Fitting a nanobody to a Bacteroidota acyltransferase

The site on this acyltransferase from Bacteroidota mixes greasy and polar chemistry: isoleucines and tryptophans lie among charged side chains and exposed backbone. A binder has to cover the nonpolar surface without leaving buried polar groups short of partners. All structures and binding effects described here come from computation rather than experiment.

Target sequence: MMINVTPIKRFHVGNHGIIEEHSVVNNGVGDILVRDNSLIGLRNTIIEPITIGNNAIIAQNVAFSGLNRNYENINCSIQKKDVSTAPTKIKDECWIGTKAVITTGLTVGKHSIIAAESVVTKDIPNYCIAAGNPASIIKKQNGNTKRWEKI

Starting nanobody: EVQLVESGGGLVQPGGSLRLSCAASGRTIIHYAMAWYRQAPGKGRELVAGIIFTTFIEYADSVKGRFTISRDNAKNTLYLQMNSLRPEDTAVYYCAAIDALIGVVNLDDEKSYTYWGQGTLVTVSS

Folding the sequences together gives this model.
Amino acid sequence: MMINVTPIKRFHVGNHGIIEEHSVVNNGVGDILVRDNSLIGLRNTIIEPITIGNNAIIAQNVAFSGLNRNYENINCSIQKKDVSTAPTKIKDECWIGTKAVITTGLTVGKHSIIAAESVVTKDIPNYCIAAGNPASIIKKQNGNTKRWEKI
Amino acid sequence: EVQLVESGGGLVQPGGSLRLSCAASGRTIIHYAMAWYRQAPGKGRELVAGIIFTTFIEYADSVKGRFTISRDNAKNTLYLQMNSLRPEDTAVYYCAAIDALIGVVNLDDEKSYTYWGQGTLVTVSS
């Protein structure tokens, strides 16, 4: 595991946080804040600003993609100040599946699951299962019965 | 790697209660999807109850309303409270875990579970 910390950006991992082998964590672009009991699996690269809640799981080889970076969009003059300061938010008790891709600046709501190899391009509500490329909601938890129901 | 050890099985009369425990070691269970399976004599293993995190819970129809799955992350232990036991609940009960890094979310898929305990026998008879 390689950790590069700059003096002007925050890097924090809460109690009982785990970052697995071959992951790279670098706060050069912005703050990286990981709360308690969260797992960052093997071969993740976290160089974008991110907040990860409590008891969250980032599986292996997850990518955080800055789709609006200048090198990816030849027709766009993007005001980098606003984009580079918008953290990705992975809320409490989320499970981000292996090889999923999360567009930076999005929020994945609490108690939500992103299926393996999914590409998330929009915010994901609380208590949802999302899958596909682009990802769509395929199940939601019924608040009354606590069952996971197909949409 | 996680190791799972079940306890709390035994002989109980119909209508009785038991609480099964599954002590985990090696890694915290917070990072695993967990389940109880059971195998009656001469039958295949079947899901009894499964849990992801604290709130995503599924029960087999045959135990719904009678059994409660829970876990205590501080004690690294999974529980199954079994009430109103019936003779057909007689089985070996197994604790099982799915590694979160595999990304499988179907609790009723026996083949997805990579870690299993050795089981604890529950016998419900007069």
């Amino acid at each position: 595991m390689m950790i590069n910390v700059t003096p002007i950006k925050r890097f924090h991992v809460g109690n009982h946080g785990i970052i697995e082998e071959h992951s790279v964590v670098n706060n050069g672009v912005g703050d990286i804040l990981v709360r308690d009991n969260s797992l960052i699996g093997l071969r993740n690269t976290i160089i974008e600003p991110i907040t990860i809640g409590n008891n969250a799981i980032i599986a292996q080889n997850v990518a955080f993609s800055g789709l609006n970076r200048n090198y990816e969009n030849i027709n766009c003059s993007i005001q980098k100040k606003d984009v580079s300061t918008a953290p990705t938010k992975i809320k409490d008790e989320c499970w981000i599946g292996t090889k999923a891709v999360i567009t930076t600046g999005l929020t994945v709501g609490k108690h939500s699951i992103i299926a393996a190899e999914s590409v998330v391009t929009k915010d994901i509500p609380n208590y949802c299962i999302a899958a596909g490329n682009p990802a769509s909601i395929i199940k939601k938890q019924n608040g009354n019965t606590k069952r996971w129901e197909k949409i | 790697e996680v190791q799972l050890v079940e306890s709390g099985g035994g002989l109980v009369q119909p209508g009785g209660s038991l609480r099964l425990s599954c002590a985990a070691s090696g890694r915290t269970i917070i990072h695993y999807a967990m389940a109880w399976y059971r195998q009656a004599p001469g039958k295949g293993r079947e899901l009894v109850a499964g849990i992801i995190f604290t709130t995503f819970i599924e029960y087999a129809d045959s135990v719904k309303g009678r059994f409660t799955i829970s876990r205590d992350n501080a004690k690294n232990t999974l529980y199954l409270q079994m009430n109103s036991l019936r003779p057909e609940d007689t089985a070996v009960y197994y604790c099982a875990a799915i590694d979160a890094l595999i990304g499988v979310v179907n609790l009723d898929d026996e083949k997805s579970y990579t870690y299993w305990g050795q089981g604890t026998l529950v016998t419900v008879s007069s």

Numbering is sequential along each chain, not by an antibody scheme. At the start, the binder's CDR1 lies by target Glu20, Asn37 and Leu39, while CDR2 and CDR3 converge on target Trp95.

1. Is the T55I variant predicted to lose affinity for the target? Yes, it is. In CDR2, Thr55 rests against target His111 and hydrogen-bonds to it, while its backbone bonds to target Gln141. Isoleucine replaces the hydroxyl with hydrocarbon, which may explain the loss, although the variant cannot be placed reliably. Thr55 stays.

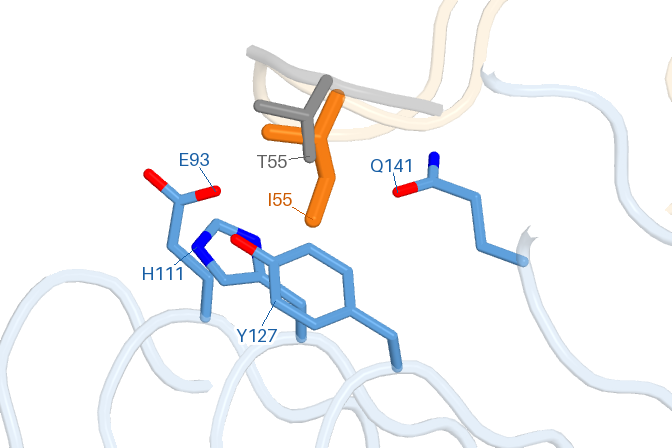
T55I is overlaid on the earlier pose, with the old side chain gray, the new one orange, and target Glu93, His111, Tyr127 and Gln141 blue. Dashes in these pictures mark polar contacts in a single prediction; the description keeps to bonds found in a majority of the models.

2. Will R27E let the binder engage the target more strongly? No, less strongly, by prediction. Arg27 in CDR1 forms a salt bridge with target Glu20. Glutamate could bring like charges together, but without a dependable pose, repulsion is only a guess. The substitution is dropped.

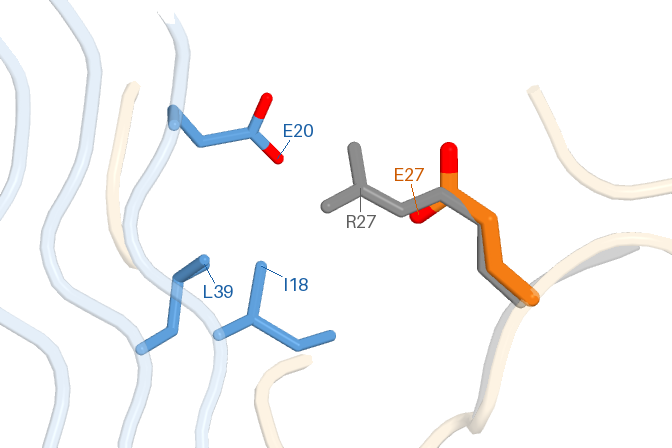
R27E is overlaid on the earlier pose beside target Ile18, Glu20 and Leu39.

3. Would the R27L variant bind better or worse than the best design so far? Neither; modelled binding is about the same. Leucine's placement is uncertain, but it cannot form a salt bridge with target Glu20, which suggests that this bridge is dispensable. The binder keeps Arg27.

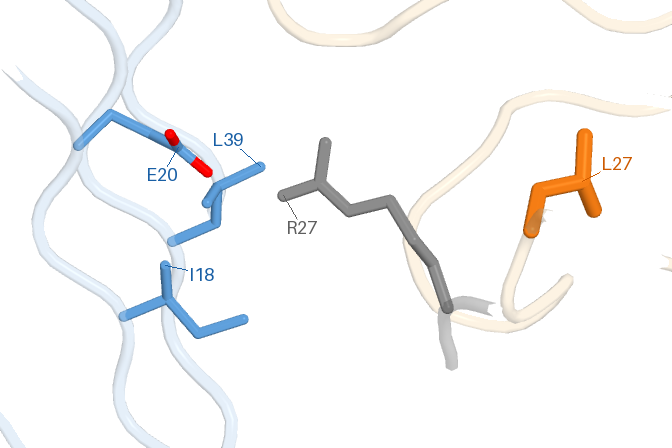
R27L is shown with target Ile18, Glu20 and Leu39.

4. Is the I30R variant predicted to bind more strongly? No, it appears comparable. Ile30 in CDR1 lies against target Asn37 and Asn55, whereas arginine hydrogen-bonds to that Asn37's backbone. Meanwhile, binder His31 loses its own bond to that backbone, binder Arg27 its salt bridge, and binder Phe53 its contact with target Glu93. The gain and losses may cancel, and Ile30 stays.

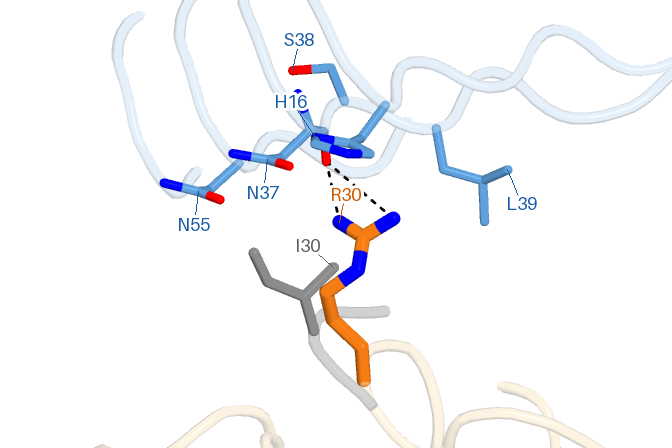
I30R is shown with target Asn37, Leu39 and Asn55.

5. Is F56Y likely to harm binding? No, it is predicted to help. Phe56 in CDR2 touches target Trp148. Tyrosine keeps that contact, reaches target Ile129 and Lys139, and hydrogen-bonds to the lysine. A ring tipped with a hydroxyl seems well suited to nonpolar surface bordering a charge. Elsewhere, binder Ile52 and Ile102 gain contacts, while losses include binder Arg27's salt bridge and binder Thr54's bond to target Glu93. F56Y is carried forward.

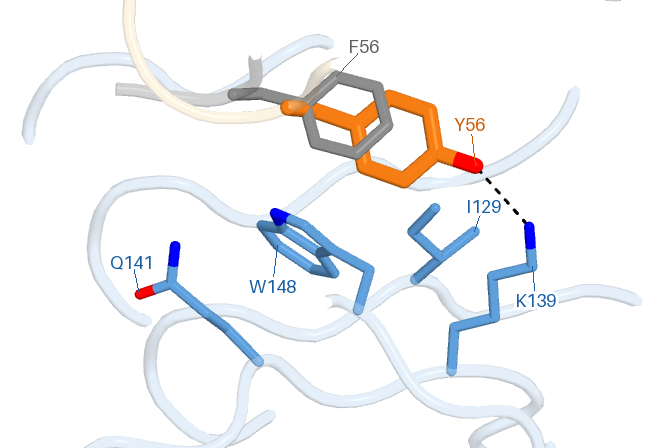
F56Y is shown with target Ile129, Lys139, Gln141 and Trp148.

6. Does the R27T variant lose affinity? Yes, computed affinity falls. In the best design so far, CDR1's Arg27 has no consistent partner on the target, and the threonine variant has no trustworthy pose, so the contacts do not explain this result. Arg27 remains.

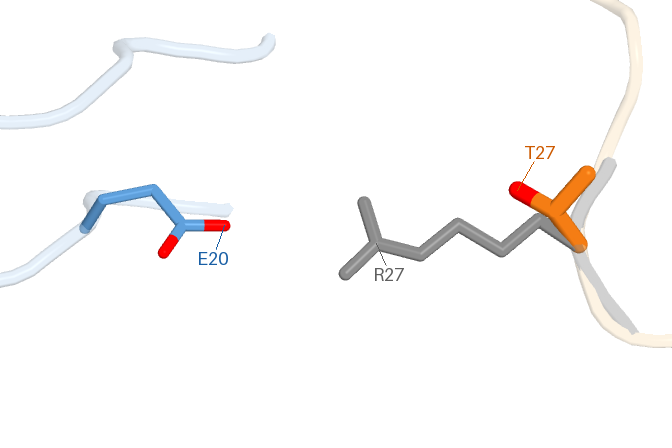
R27T is overlaid on the earlier pose near target Glu20.

7. Will H31N with Y56F let the binder engage more strongly? No, weaker binding is expected. His31 in CDR1 leans on target Leu39, and Tyr56 in CDR2 bonds to target Lys139. The new contacts are uncertain. Removing the tyrosine hydroxyl reverses trial 5 and plausibly contributes, but the asparagine's effect cannot be separated. Neither substitution is kept.

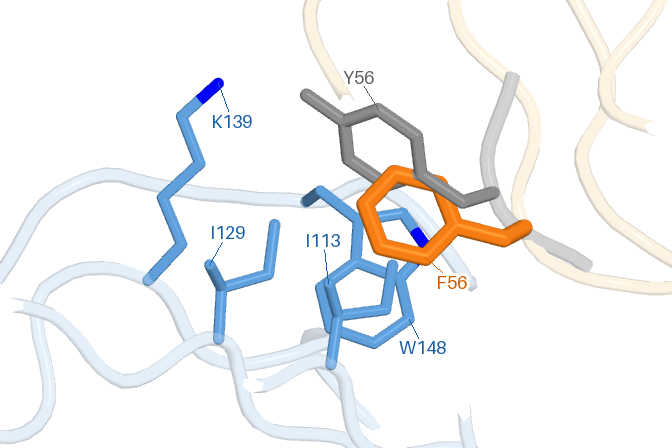
Y56F is shown with target Ile113, Ile129, Lys139 and Trp148.

8. Would the H31F variant bind better or worse than the best design so far? Neither; the prediction is about the same. Histidine touches target Leu39, and the greasier phenylalanine extends this CDR1 contact to target Ile18. Binder Ile102, however, parts from target Gln60, perhaps offsetting the gain. H31F is set aside.

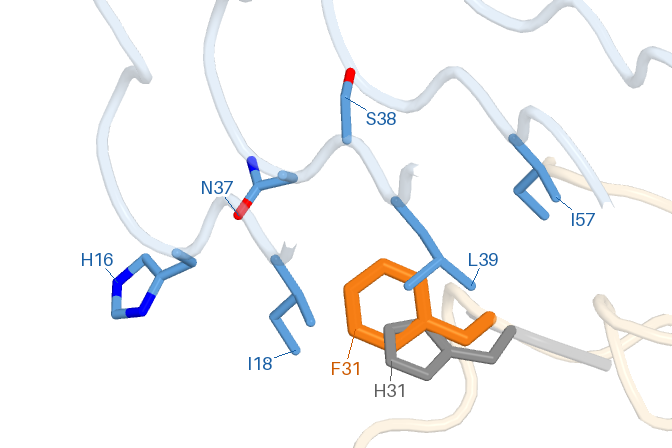
H31F is shown with target Ile18, Asn37, Leu39 and Ile57.

9. Is T55S with V104N likely to harm binding? No, the pair is predicted to be beneficial. In CDR2, Thr55 by now offers only a backbone hydrogen bond to target Trp148. The smaller serine keeps it, bonds to target His111, and nestles against that histidine and target Tyr127. In CDR3, Val104 grazes target Ala116, and asparagine only brushes target Trp95. Binder Thr54 also gains bonds to target Glu93, and binder Val105 meets target Ile113. Neither substitution is tested alone, and both are carried forward.

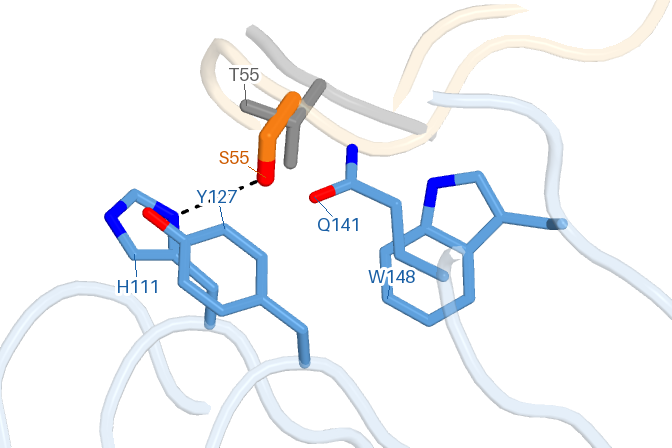
T55S is shown with target His111, Tyr127, Gln141 and Trp148.

10. Is the Y56S variant predicted to bind more strongly? No, it appears to bind more weakly. Binder Tyr56 covers target Ile129 and Trp148 and bonds to target Lys139, whereas serine merely skims target His111 and Gln141. Its CDR2 neighbours Ile52, Thr54 and Ser55 lose contacts too. A hydroxyl apparently does little here without the ring's reach and surface. Tyr56 stays.

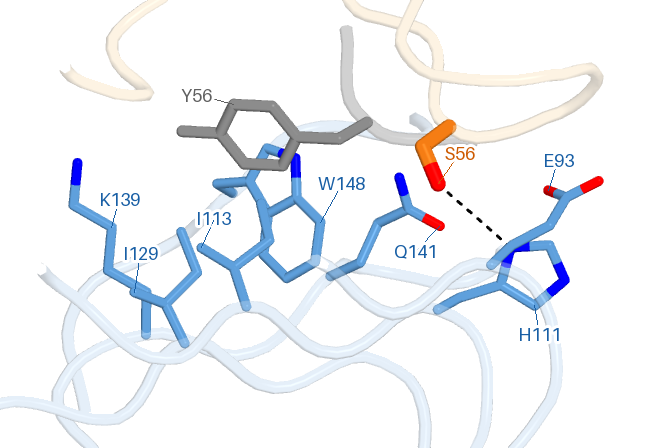
Y56S is shown with target His111, Ile129, Lys139, Gln141 and Trp148.

11. Does the I57H variant lose affinity? No, predicted affinity is preserved. At this CDR2 position, both isoleucine and histidine make only glancing contact with target Trp148, so their different chemistry probably matters little. The binder keeps its isoleucine.

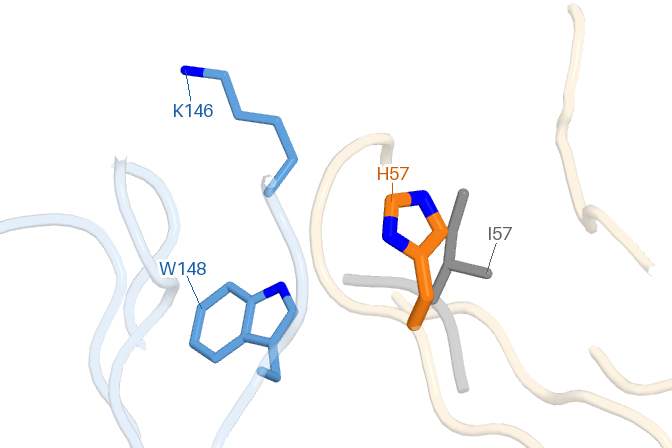
I57H is shown with target Lys146 and Trp148.

12. Will V105W let the binder engage more strongly? Yes, more strongly, as modelled. Val105 in CDR3 sits against target Trp95 and Ile113. Tryptophan holds both and spreads onto target Ala115, Ile129, Ile138 and Lys139, so its broad ring probably buries a mostly nonpolar patch beyond valine's reach. Binder Leu101 also meets target Ala59, and binder Asn104 hydrogen-bonds to the backbone of target Ala116. V105W is carried forward.

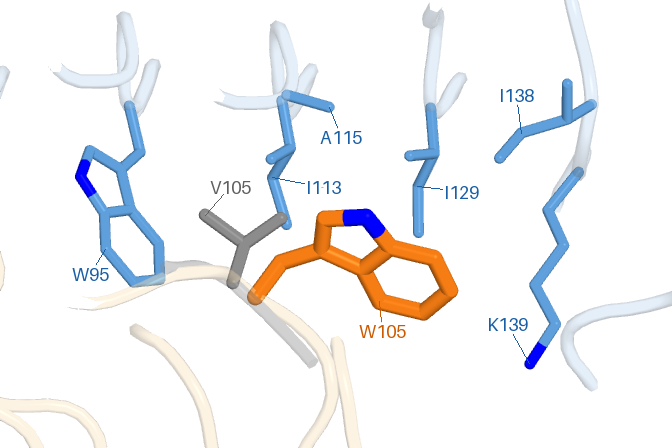
V105W is shown with target Trp95, Ile113, Ala115, Ile129, Ile138 and Lys139.

13. Would a variant with Y56F and W105V bind better or worse than the best design so far? Far worse, by prediction. Binder Phe56 still lies on nonpolar surface but lacks the hydrogen bond to target Lys139, while binder Val105 reaches only target Trp95 and Ile113. The contacts just gained by binder Leu101 and Asn104 also vanish. Both reversals probably contribute, given trials 5 and 12, though their shares are unknown. Neither is kept.

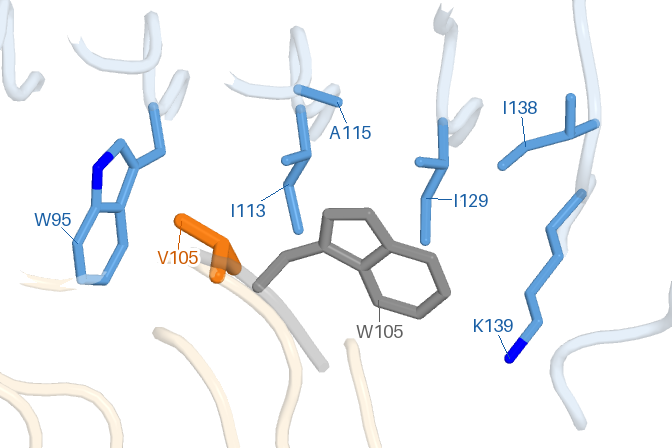
W105V is shown with target Trp95, Ile113, Ala115, Ile129, Ile138 and Lys139.

14. Is a variant with L101T and N104V predicted to bind more strongly? No, it appears weaker. In CDR3, Thr101 preserves leucine's contact with target Leu39 and its backbone bond to target Gln60, but falls short of target Ala59. Binder Val104, lacking an amide, gives up the bond to target Ala116 and scarcely reaches target Trp95. Binder Trp105 also loses target Lys139, though binder Ile102 gains target Gln60. Either substitution could be responsible, and both are dropped.

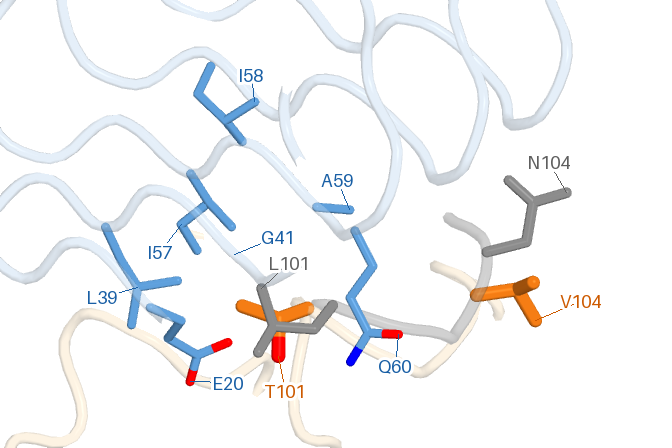
L101T and N104V are shown with target Leu39, Gly41, Ala59 and Gln60.

15. Is I29V with H31I likely to harm binding? No, the computed effect is beneficial. In CDR1, Ile29 has no stable partner, but valine settles on target Ile18 and Leu39. Binder His31 bonds to target Asn37's backbone and touches target Leu39 and Ile57, whereas its replacement makes no lasting contact. Binder Tyr32 now meets target Ile57 and bonds to the backbones of target Asn55 and Glu93, as binder Phe53 leaves target Ile57, Cys94 and Trp95. This suggests a loop rearrangement that cannot be credited to either substitution alone. Both are kept.

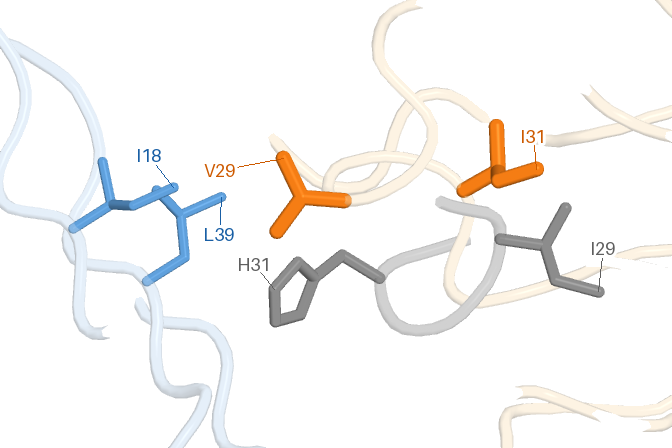
I29V and H31I are shown with target Ile18 and Leu39, with the earlier binder overlaid on the new pose.

The best design overall combines I29V, H31I, T55S, F56Y, V104N and V105W. It is predicted to bind far better than the starting nanobody, and its interface is modelled with confidence.

Final sequence: EVQLVESGGGLVQPGGSLRLSCAASGRTVIIYAMAWYRQAPGKGRELVAGIIFTSYIEYADSVKGRFTISRDNAKNTLYLQMNSLRPEDTAVYYCAAIDALIGNWNLDDEKSYTYWGQGTLVTVSS

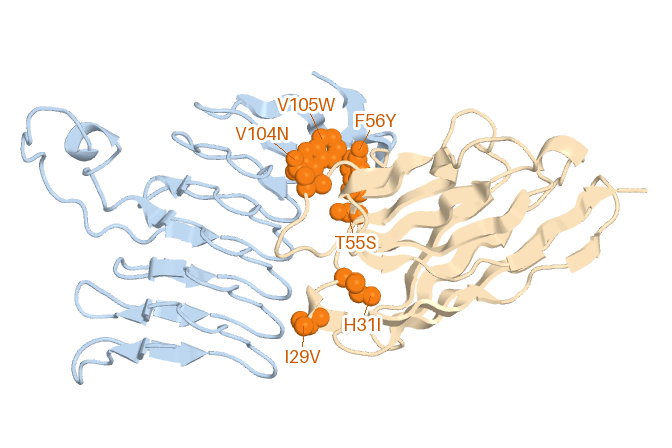
The final complex shows the target in pale blue and the binder in pale orange, with side chains that differ from the start as orange spheres.

The predictions favor two aromatic anchors on the binder: tyrosine at 56, bonding to target Lys139, and tryptophan at 105, covering the nonpolar strands around target Ile113 and Ile129. Binder Tyr32, Ala33, Ile52, Ile98 and Ala100 help surround target Trp95. With less certainty, since the evidence comes largely from paired substitutions, the predictions favor a small hydroxyl side chain at binder position 55, leucine at 101, asparagine at 104, and valine at 29 together with isoleucine at 31. They disfavor removing either the ring or the hydroxyl at 56, returning to valine at 105, and placing isoleucine at 55 or glutamate or threonine at 27.